The target was a type II toxin-antitoxin system VapC family toxin from the Terrabacteria group.

Target sequence: MSKWVLDASALLVLLNREPGSDKVEEALAKGASVTAVNLSEVVAKLNDAGMPEQAIRQALGALPMTVVDFDEDLAYRAGLLRQATRGAGLSLGDRACLALAQRTGVAALTADRGWTTLKVNVSVRAVR

Starting antibody Fv, with each chain numbered sequentially: VH: EVQLVESGGGLVQPGGSLRLSCAASGFTLSDNLIHWVRQAPGKGLEWVAYIYPSRSSTDYADSVKGRFTISADTSKNTAYLQMNSLRAEDTAVYYCARDMSKAPELILLGLAYWGQGTLVTVSS VL: DIQMTQSPSSLSASVGDRVTITCRASQDIRFFLAWYQQKPGKAPKLLIYSASILESGVPSRFSGSGSGTDFTLTISSLQPEDFATYYCQQRDGYKITFGQGTKVEIK

The two are predicted to dock like this:
Amino acid sequence: MSKWVLDASALLVLLNREPGSDKVEEALAKGASVTAVNLSEVVAKLNDAGMPEQAIRQALGALPMTVVDFDEDLAYRAGLLRQATRGAGLSLGDRACLALAQRTGVAALTADRGWTTLKVNVSVRAVR
Amino acid sequence: EVQLVESGGGLVQPGGSLRLSCAASGFTLSDNLIHWVRQAPGKGLEWVAYIYPSRSSTDYADSVKGRFTISADTSKNTAYLQMNSLRAEDTAVYYCARDMSKAPELILLGLAYWGQGTLVTVSS
Amino acid sequence: DIQMTQSPSSLSASVGDRVTITCRASQDIRFFLAWYQQKPGKAPKLLIYSASILESGVPSRFSGSGSGTDFTLTISSLQPEDFATYYCQQRDGYKITFGQGTKVEIK
């Protein structure tokens, strides 16, 4: 079975029903993971938009995804990805997503098309 | 502090034209998706059009397509609805409205901000 | 376009009654549904968004449920101030659609 790792932008595409949301739905149906760091990024954006905690938990809790802790192994992987992704301006959350995809050997799914040109040993797909 | 104020309604003959304004305050209109929603006397709510200036996106209900044009003037923080070839069935109170979201990219919540409406009467 | 069908078109109920209004979408809209209350001469007021989340200041007697195509607004114990017309509205994309409304009259 194909499995996916989602970044924060892919989740927001689904929540906001933007172009590409169908691909995020497919990824969730096939099995998708998200790091706790990327989850935190989504939570922050929803809260900044004015959603109370109850609404945020309900919206995200309805998604059939596995939340993966950001452990020491992922921390090393994300740190080591910084050199290869320099110049692209990737956040720690972006590199955490790539690190989990690297560790699990599955593709990362993102709304940022700039990721598809990265020189990293991780398969990346854009939702749009 | 978010406010929307409609203006420009009035009496117009069939086939005539009218331009409605939606003046926004408390937020940057060009960063937000703005809707026009109308309500004929004694009838339900009908969506008319949206404009999302920062995304260069507009769309219209089939009932008004080709006759109405939505636009925005960023220098005046105002959206406009140009209504041409008006018909009796266009008679309604016209509201402009905005999603409750404080983050423009997240417009999935609900229309919390409404103006008080402006009445358009199309009658000979 | 996504059609929204409300049922019933109108109803009469007594203070204290449980009132249920349903809304059906012509296609799967997941949880992107809002409910509005409108009193005569006033703009609509948002009650519920994301199918089930109460807007701030809305009494807890209001609740929403459903996903996909079938949605329900419930008022658990109807109060005199709940006399109004209620609308559902889909929000699955930038284009939105309203149901035709349900008028609730207090006996």
């Amino acid at each position: 079975m194909s499995k996916w790792v989602l970044d924060a932008s892919a989740l927001l595409v689904l929540l906001n029903r933007e172009p590409g949301s169908d691909k995020v739905e497919e990824a969730l149906a096939k099995g998708a993971s998200v790091t706790a760091v990327n989850l935190s990024e989504v939570v922050a954006k929803l809260n900044d938009a004015g959603m109370p905690e109850q609404a945020i938990r309900q919206a995200l809790g309805a998604l059939p995804m596995t939340v993966v802790d950001f452990d020491e192994d992922l921390a090393y992987r994300a740190g080591l990805l910084r050199q290869a992704t320099r110049g692209a301006g990737l956040s720690l959350g972006d590199r955490a997503c790539l690190a989990l995809a690297q560790r699990t050997g599955v593709a990362a799914l993102t709304a940022d098309r700039g990721w598809t040109t990265l020189k990293v040993n991780v398969s990346v797909r854009a939702v749009r | 502090e978010v406010q929307l104020v409609e203006s420009g309604g009035g009496l117009v003959q069939p086939g005539g034209s009218l331009r409605l304004s939606c003046a926004a305050s408390g937020f940057t209109l060009s960063d937000n998706l703005i809707h026009w929603v109308r309500q004929a006397p004694g009838k339900g709510l009908e969506w008319v059009a949206y404009i999302y200036p920062s995304r260069s996106s507009t769309d219209y209900a089939d009932s008004v397509k080709g006759r109405f044009t939505i636009s925005a003037d960023t220098s005046k923080n105002t959206a406009y609805l140009q209504m041409n070839s008006l018909r009796a069935e266009d008679t309604a109170v016209y509201y402009c409205a905005r999603d409750m979201s404080k983050a423009p990219e997240l417009i999935l919540l609900g229309l919390a901000y409404w103006g008080q409406g402006t009445l358009v009467t199309v009658s000979s | 376009d996504i059609q929204m069908t409300q049922s019933p078109s109108s109803l009469s109920a007594s203070v204290g009654d449980r009132v249920t209004i349903t809304c059906r979408a012509s296609q799967d809209i997941r949880f992107f549904l809002a409910w509005y209350q409108q009193k005569p001469g006033k703009a609509p007021k948002l009650l519920i968004y994301s199918a089930s989340i109460l807007e701030s200041g809305v009494p807890s007697r209001f609740s929403g449920s459903g996903s996909g195509t079938d949605f329900t607004l419930t008022i658990s114990s109807l109060q005199p101030e709940d006399f109004a017309t209620y609308y559902c509205q889909q929000r699955d994309g930038y284009k939105i659609t309203f149901g035709q409304g349900t008028k609730v009259e207090i006996k």

All structures and binding outcomes described here were predicted by computation, and none was measured.

The first step combined heavy-chain K102R with light-chain F32I/Y49L. In the starting design, which served as the baseline, heavy-chain K102 lay against target A49 and shared a backbone-to-backbone hydrogen bond with it. Light-chain F32 rested on target L15 and R17, and light-chain Y49 on target P52.

The variant was dropped, as it was predicted to bind far worse. It had no reliable pose from which to read new contacts. Exchanging two aromatic rings for smaller aliphatic groups may have left the light-chain surface underpacked, but the three effects could not be separated.

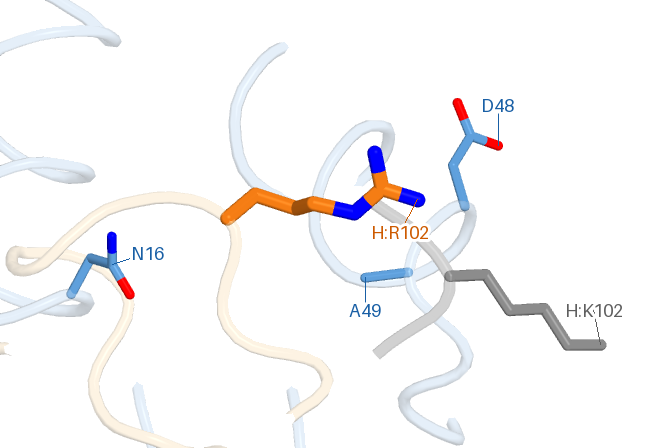
Heavy-chain K102R laid onto the earlier pose near target N16, D48 and A49, with the old side chain in gray, the new one in orange and target residues in blue. Only one of the repeated predictions is pictured each time, with dashes for its possible hydrogen bonds; some don't hold up in repeat predictions, and the text doesn't count them.

The next step was heavy-chain E105D, in CDR-H3, where the glutamate's backbone formed a hydrogen bond to target N16.

With this replacement, predicted binding suffered, and the baseline stood. The complex was too uncertain to show what the aspartate touched. Since the charge and backbone were conserved, the known contact did not explain the loss.

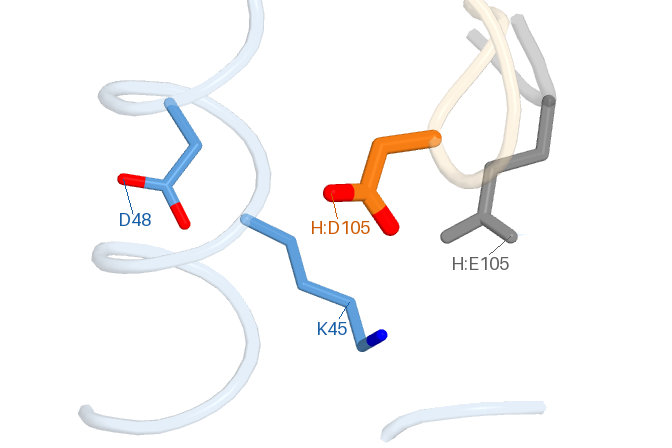
Heavy-chain E105D laid onto the earlier pose, with target K45 and D48.

Light-chain D28W placed a large aromatic residue in CDR-L1, at a position where the aspartate had no consistent contact with the target.

Making this replacement was predicted to compromise binding severely, and it was set aside. No dependable binding geometry emerged, and there was no lost contact to account for the result.

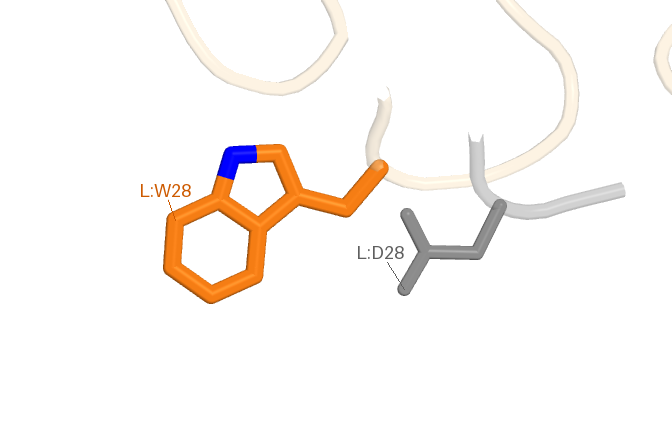
Light-chain D28W, with no target residue near enough to be drawn.

Heavy-chain R55E/I107L/L108S altered two loops together. In CDR-H2, R55 grazed target E18. In CDR-H3, the backbone of I107 was hydrogen-bonded to target N16, and L108 sat against target L15 and N16.

This variant was a far poorer binder in the prediction and was discarded. Its position on the target was unresolved. Glutamate would have brought a negative charge toward target E18, and serine would have withdrawn a nonpolar side chain from target L15. Either was a plausible liability, though none of the replacements was tested alone.

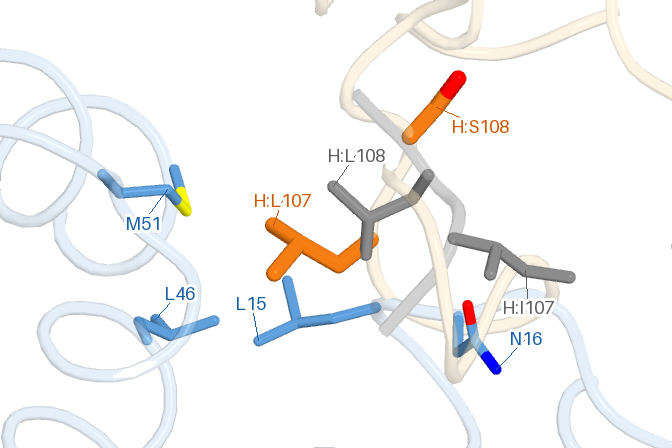
Heavy-chain I107L/L108S laid onto the earlier pose, with target L15, N16, L46 and M51.

Light-chain D92T followed. This CDR-L3 aspartate lay against target R17 and formed a salt bridge with it.

On losing the aspartate, modelled binding fell steeply, so the baseline remained. The threonine variant could not be placed with confidence. A neutral hydroxyl cannot balance the charge of an arginine as a carboxylate does, which suggested that the salt bridge was an important anchor.

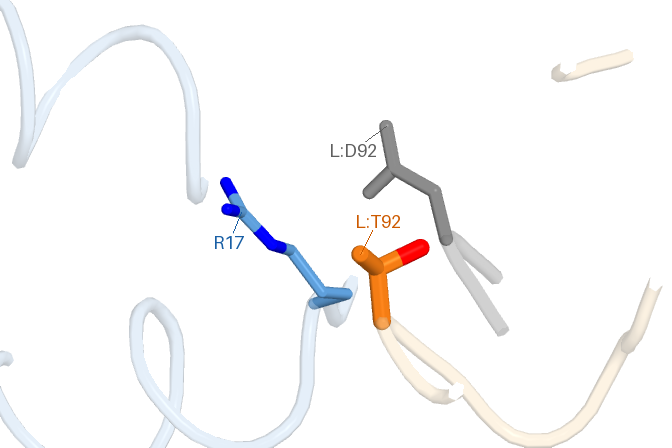
Light-chain D92T beside target R17.

Heavy-chain E105D/L106V/L108F reworked the middle of CDR-H3. Beforehand, E105 bonded through its backbone to target N16, L106 lay across target K45, L46 and A49, and L108 met target L15 and N16.

Made together, these replacements were expected to improve binding, and the variant became the baseline. Heavy-chain D105 kept the backbone bond and added a salt bridge to target K45. Heavy-chain V106 retained target L46 and A49, while the ring of heavy-chain F108 extended beyond target L15 and N16 to reach L46 and M51. Heavy-chain I107 also settled against target N16.

The phenylalanine appeared to span a nonpolar patch that leucine had only partly covered, and the smaller valine may have made room for it. No single replacement could be credited. Because E105D had been unfavorable alone, any value it had here seemed to depend on its neighbors.

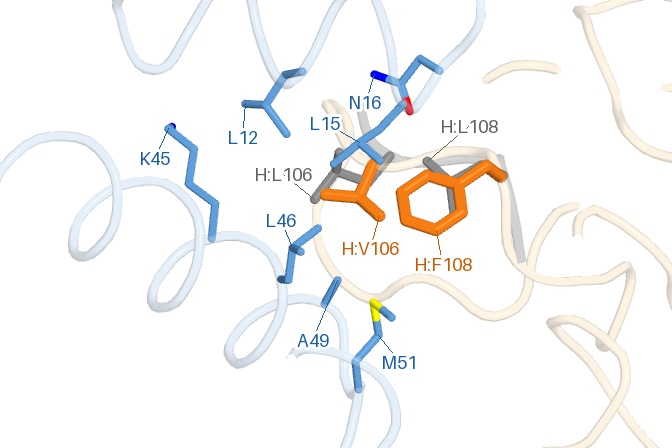
Heavy-chain L106V/L108F among target L12, L15, N16, K45, L46, A49 and M51.

Heavy-chain K102V/I107A was then paired with light-chain F31L. Heavy-chain K102 had its packing and backbone bond at target A49, and heavy-chain I107 had the same kinds of contact at target N16. Light-chain F31 only brushed target A59 and A62.

The variant was predicted to bind far worse and was not kept. No trustworthy arrangement of the complex was found. All three side chains had become smaller, so lost packing was a reasonable explanation, although it could not be assigned to one position.

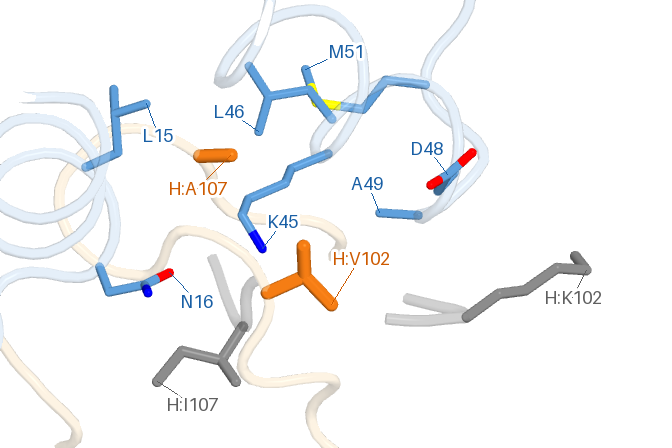
Heavy-chain K102V/I107A laid onto the earlier pose, with target L15, N16, K45, L46, D48, A49 and M51.

Light-chain I53R changed a CDR-L2 isoleucine that rested on A55, in a helix of the target.

As for binding, the prediction was a large decline, and the isoleucine stayed. The arginine's contacts could not be established. A long, charged side chain was probably a poor partner for the methyl group of alanine, which offered it neither a countercharge nor a hydrogen bond.

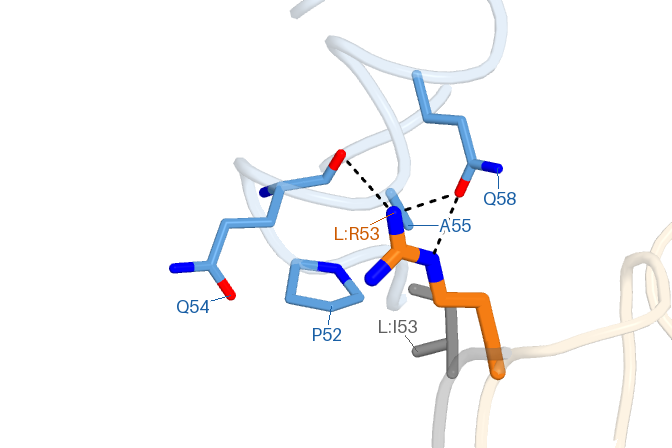
Light-chain I53R with target P52, Q54, A55 and Q58.

Heavy-chain S101Q lengthened a CDR-H3 residue that had made only glancing contact with target A49.

With glutamine in this place, binding was expected to be badly compromised, and the baseline was unchanged. The variant gave no credible pose. The larger side chain may have crowded the loop where it approached target A49, or the serine may have helped to shape that loop.

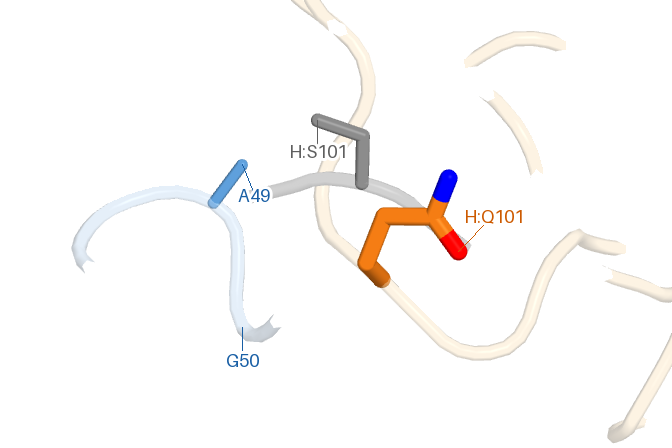
Heavy-chain S101Q near target A49 and G50.

Heavy-chain N32R introduced a positive charge into CDR-H1, where the asparagine had no persistent contact with the target.

The N32R variant was predicted to bind better and was adopted as the baseline. The arginine made no lasting target contact either, but heavy-chain D105 now packed against target K45, its salt-bridge partner. An indirect influence on CDR-H3 was possible, although the contacts did not establish a cause.

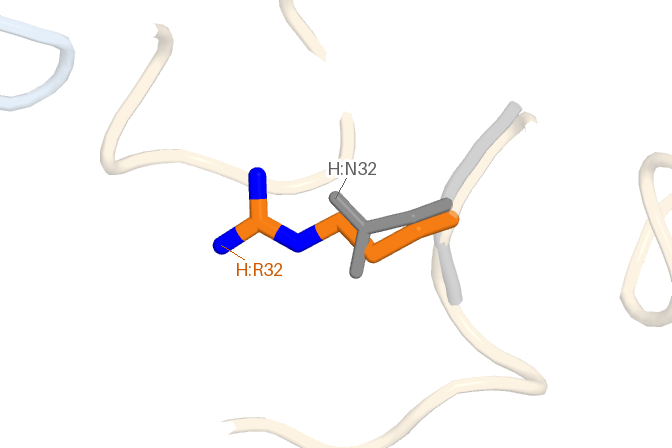
Heavy-chain N32R, with no target residue within drawing range.

Light-chain D28W was tried on this baseline, in which the aspartate still had no regular partner on the target.

In this setting, computed binding suffered greatly, and the replacement was rejected. The backbone of light-chain W28 formed a hydrogen bond to target R17, while heavy-chain D105 lost its packing against target K45. These small shifts hardly explained so large a decline, but they showed that an added hydrogen bond need not mean a better design.

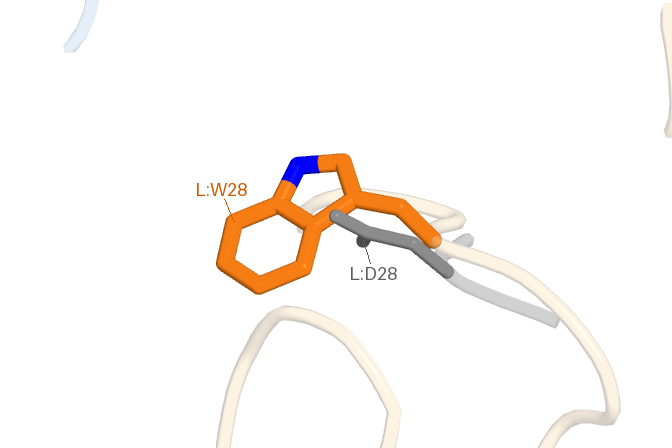
Light-chain D28W, with no target residue close enough to appear.

Light-chain F32W enlarged the CDR-L1 ring that lay against target L15 and R17.

Making this replacement was predicted to improve binding, and it was carried forward. The tryptophan preserved both contacts, reached target L14 and formed a hydrogen bond to the backbone of target L15. The backbone of light-chain R91 also gained a hydrogen bond to target R17. Indole offers a broader face than a phenyl ring, together with an NH donor, and the site appeared to use both.

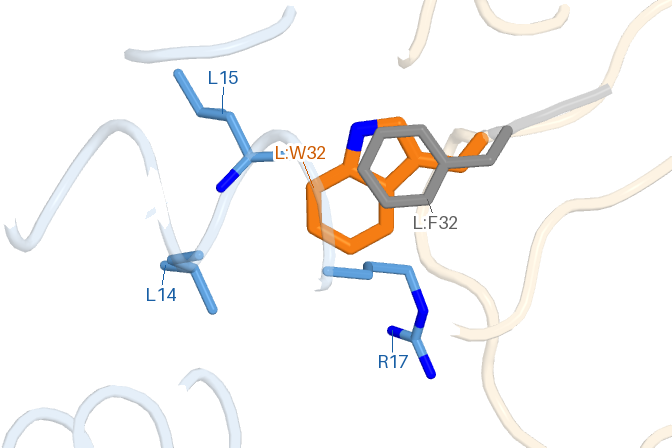
Light-chain F32W with target L14, L15 and R17.

Heavy-chain M100A trimmed a CDR-H3 methionine that had no stable contact with the target.

The M100A variant bound better in the model and became the baseline. The alanine itself only skimmed target A49, and the larger changes lay elsewhere. Heavy-chain L109 came to rest on target A49, light-chain I53 met target Q58, and the backbone of light-chain S52 formed a hydrogen bond to that glutamine. Light-chain F31 gave up packing against target A59. Removing bulk may have allowed the loops to seat differently on the target.

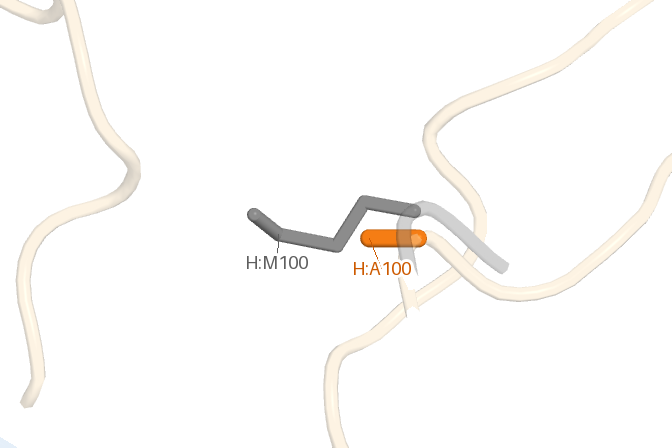
Heavy-chain M100A, with no target residue near enough to be shown.

Light-chain D28W was tested against the updated baseline, where the aspartate lightly touched target R17.

This time, predicted binding was essentially unaffected, and the baseline was retained. The tryptophan likewise just grazed target R17. Light-chain F31 gained packing against target A62, while heavy-chain L109 lost its packing against target A49. The cost of D28W thus seemed to depend on the surrounding sequence, and it brought no benefit in any setting tried.

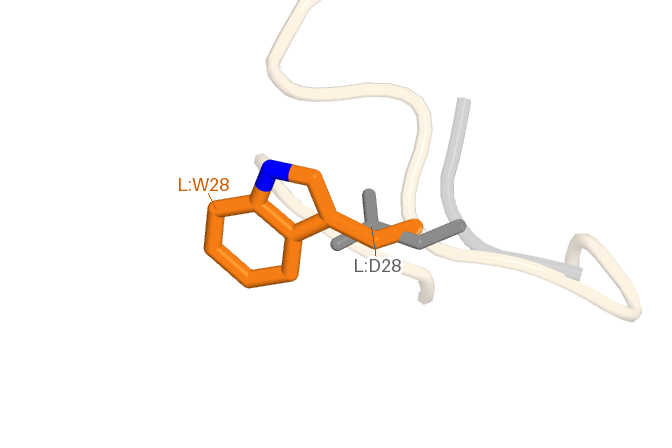
Light-chain D28W, with no target residue lying close enough to be drawn.

The best design carried heavy-chain N32R/M100A/E105D/L106V/L108F and light-chain F32W. It was predicted to bind far better than the starting design, with a confidently modelled interface.

Final sequence: VH: EVQLVESGGGLVQPGGSLRLSCAASGFTLSDRLIHWVRQAPGKGLEWVAYIYPSRSSTDYADSVKGRFTISADTSKNTAYLQMNSLRAEDTAVYYCARDASKAPDVIFLGLAYWGQGTLVTVSS VL: DIQMTQSPSSLSASVGDRVTITCRASQDIRFWLAWYQQKPGKAPKLLIYSASILESGVPSRFSGSGSGTDFTLTISSLQPEDFATYYCQQRDGYKITFGQGTKVEIK

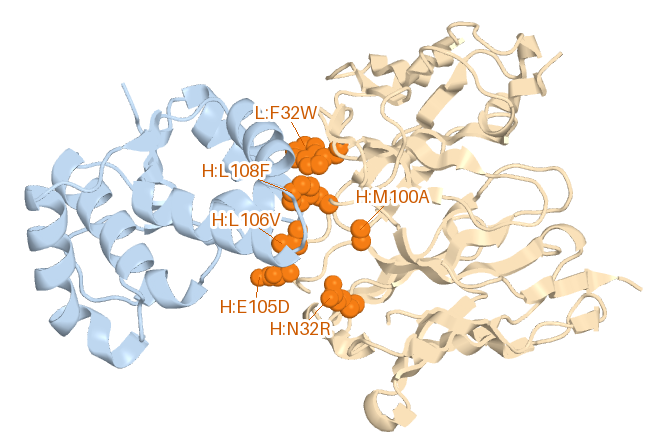
The whole final complex, with the target in pale blue, the binder in pale orange and side chains that differ from the start as orange spheres.

The predictions favored a binder that covered target L15, L46, A49 and M51 with nonpolar CDR-H3 side chains: an aromatic ring at heavy-chain 108, with valine at 106 and leucine at 109. Backbone hydrogen bonds from heavy-chain 102, 105 and 107 held this loop to target A49 and N16. On the light chain, the preferred residues were tryptophan at 32, against target L14, L15 and R17, and isoleucine at 53, against target A55, Q58 and A59.

Complementary charges surrounded this packing. Light-chain D92 paired with target R17, light-chain R30 with target E25, heavy-chain D105 with target K45 and heavy-chain R55 with target E18, though only the first pair was tested by removing its charge alone. At the margins, the predictions favored small residues at heavy-chain 100 and 101 and, for unclear reasons, arginine at heavy-chain 32. They argued against neutralizing light-chain D92, placing arginine at light-chain 53, putting tryptophan at light-chain 28, or shrinking several contacting side chains without a compensating gain in packing.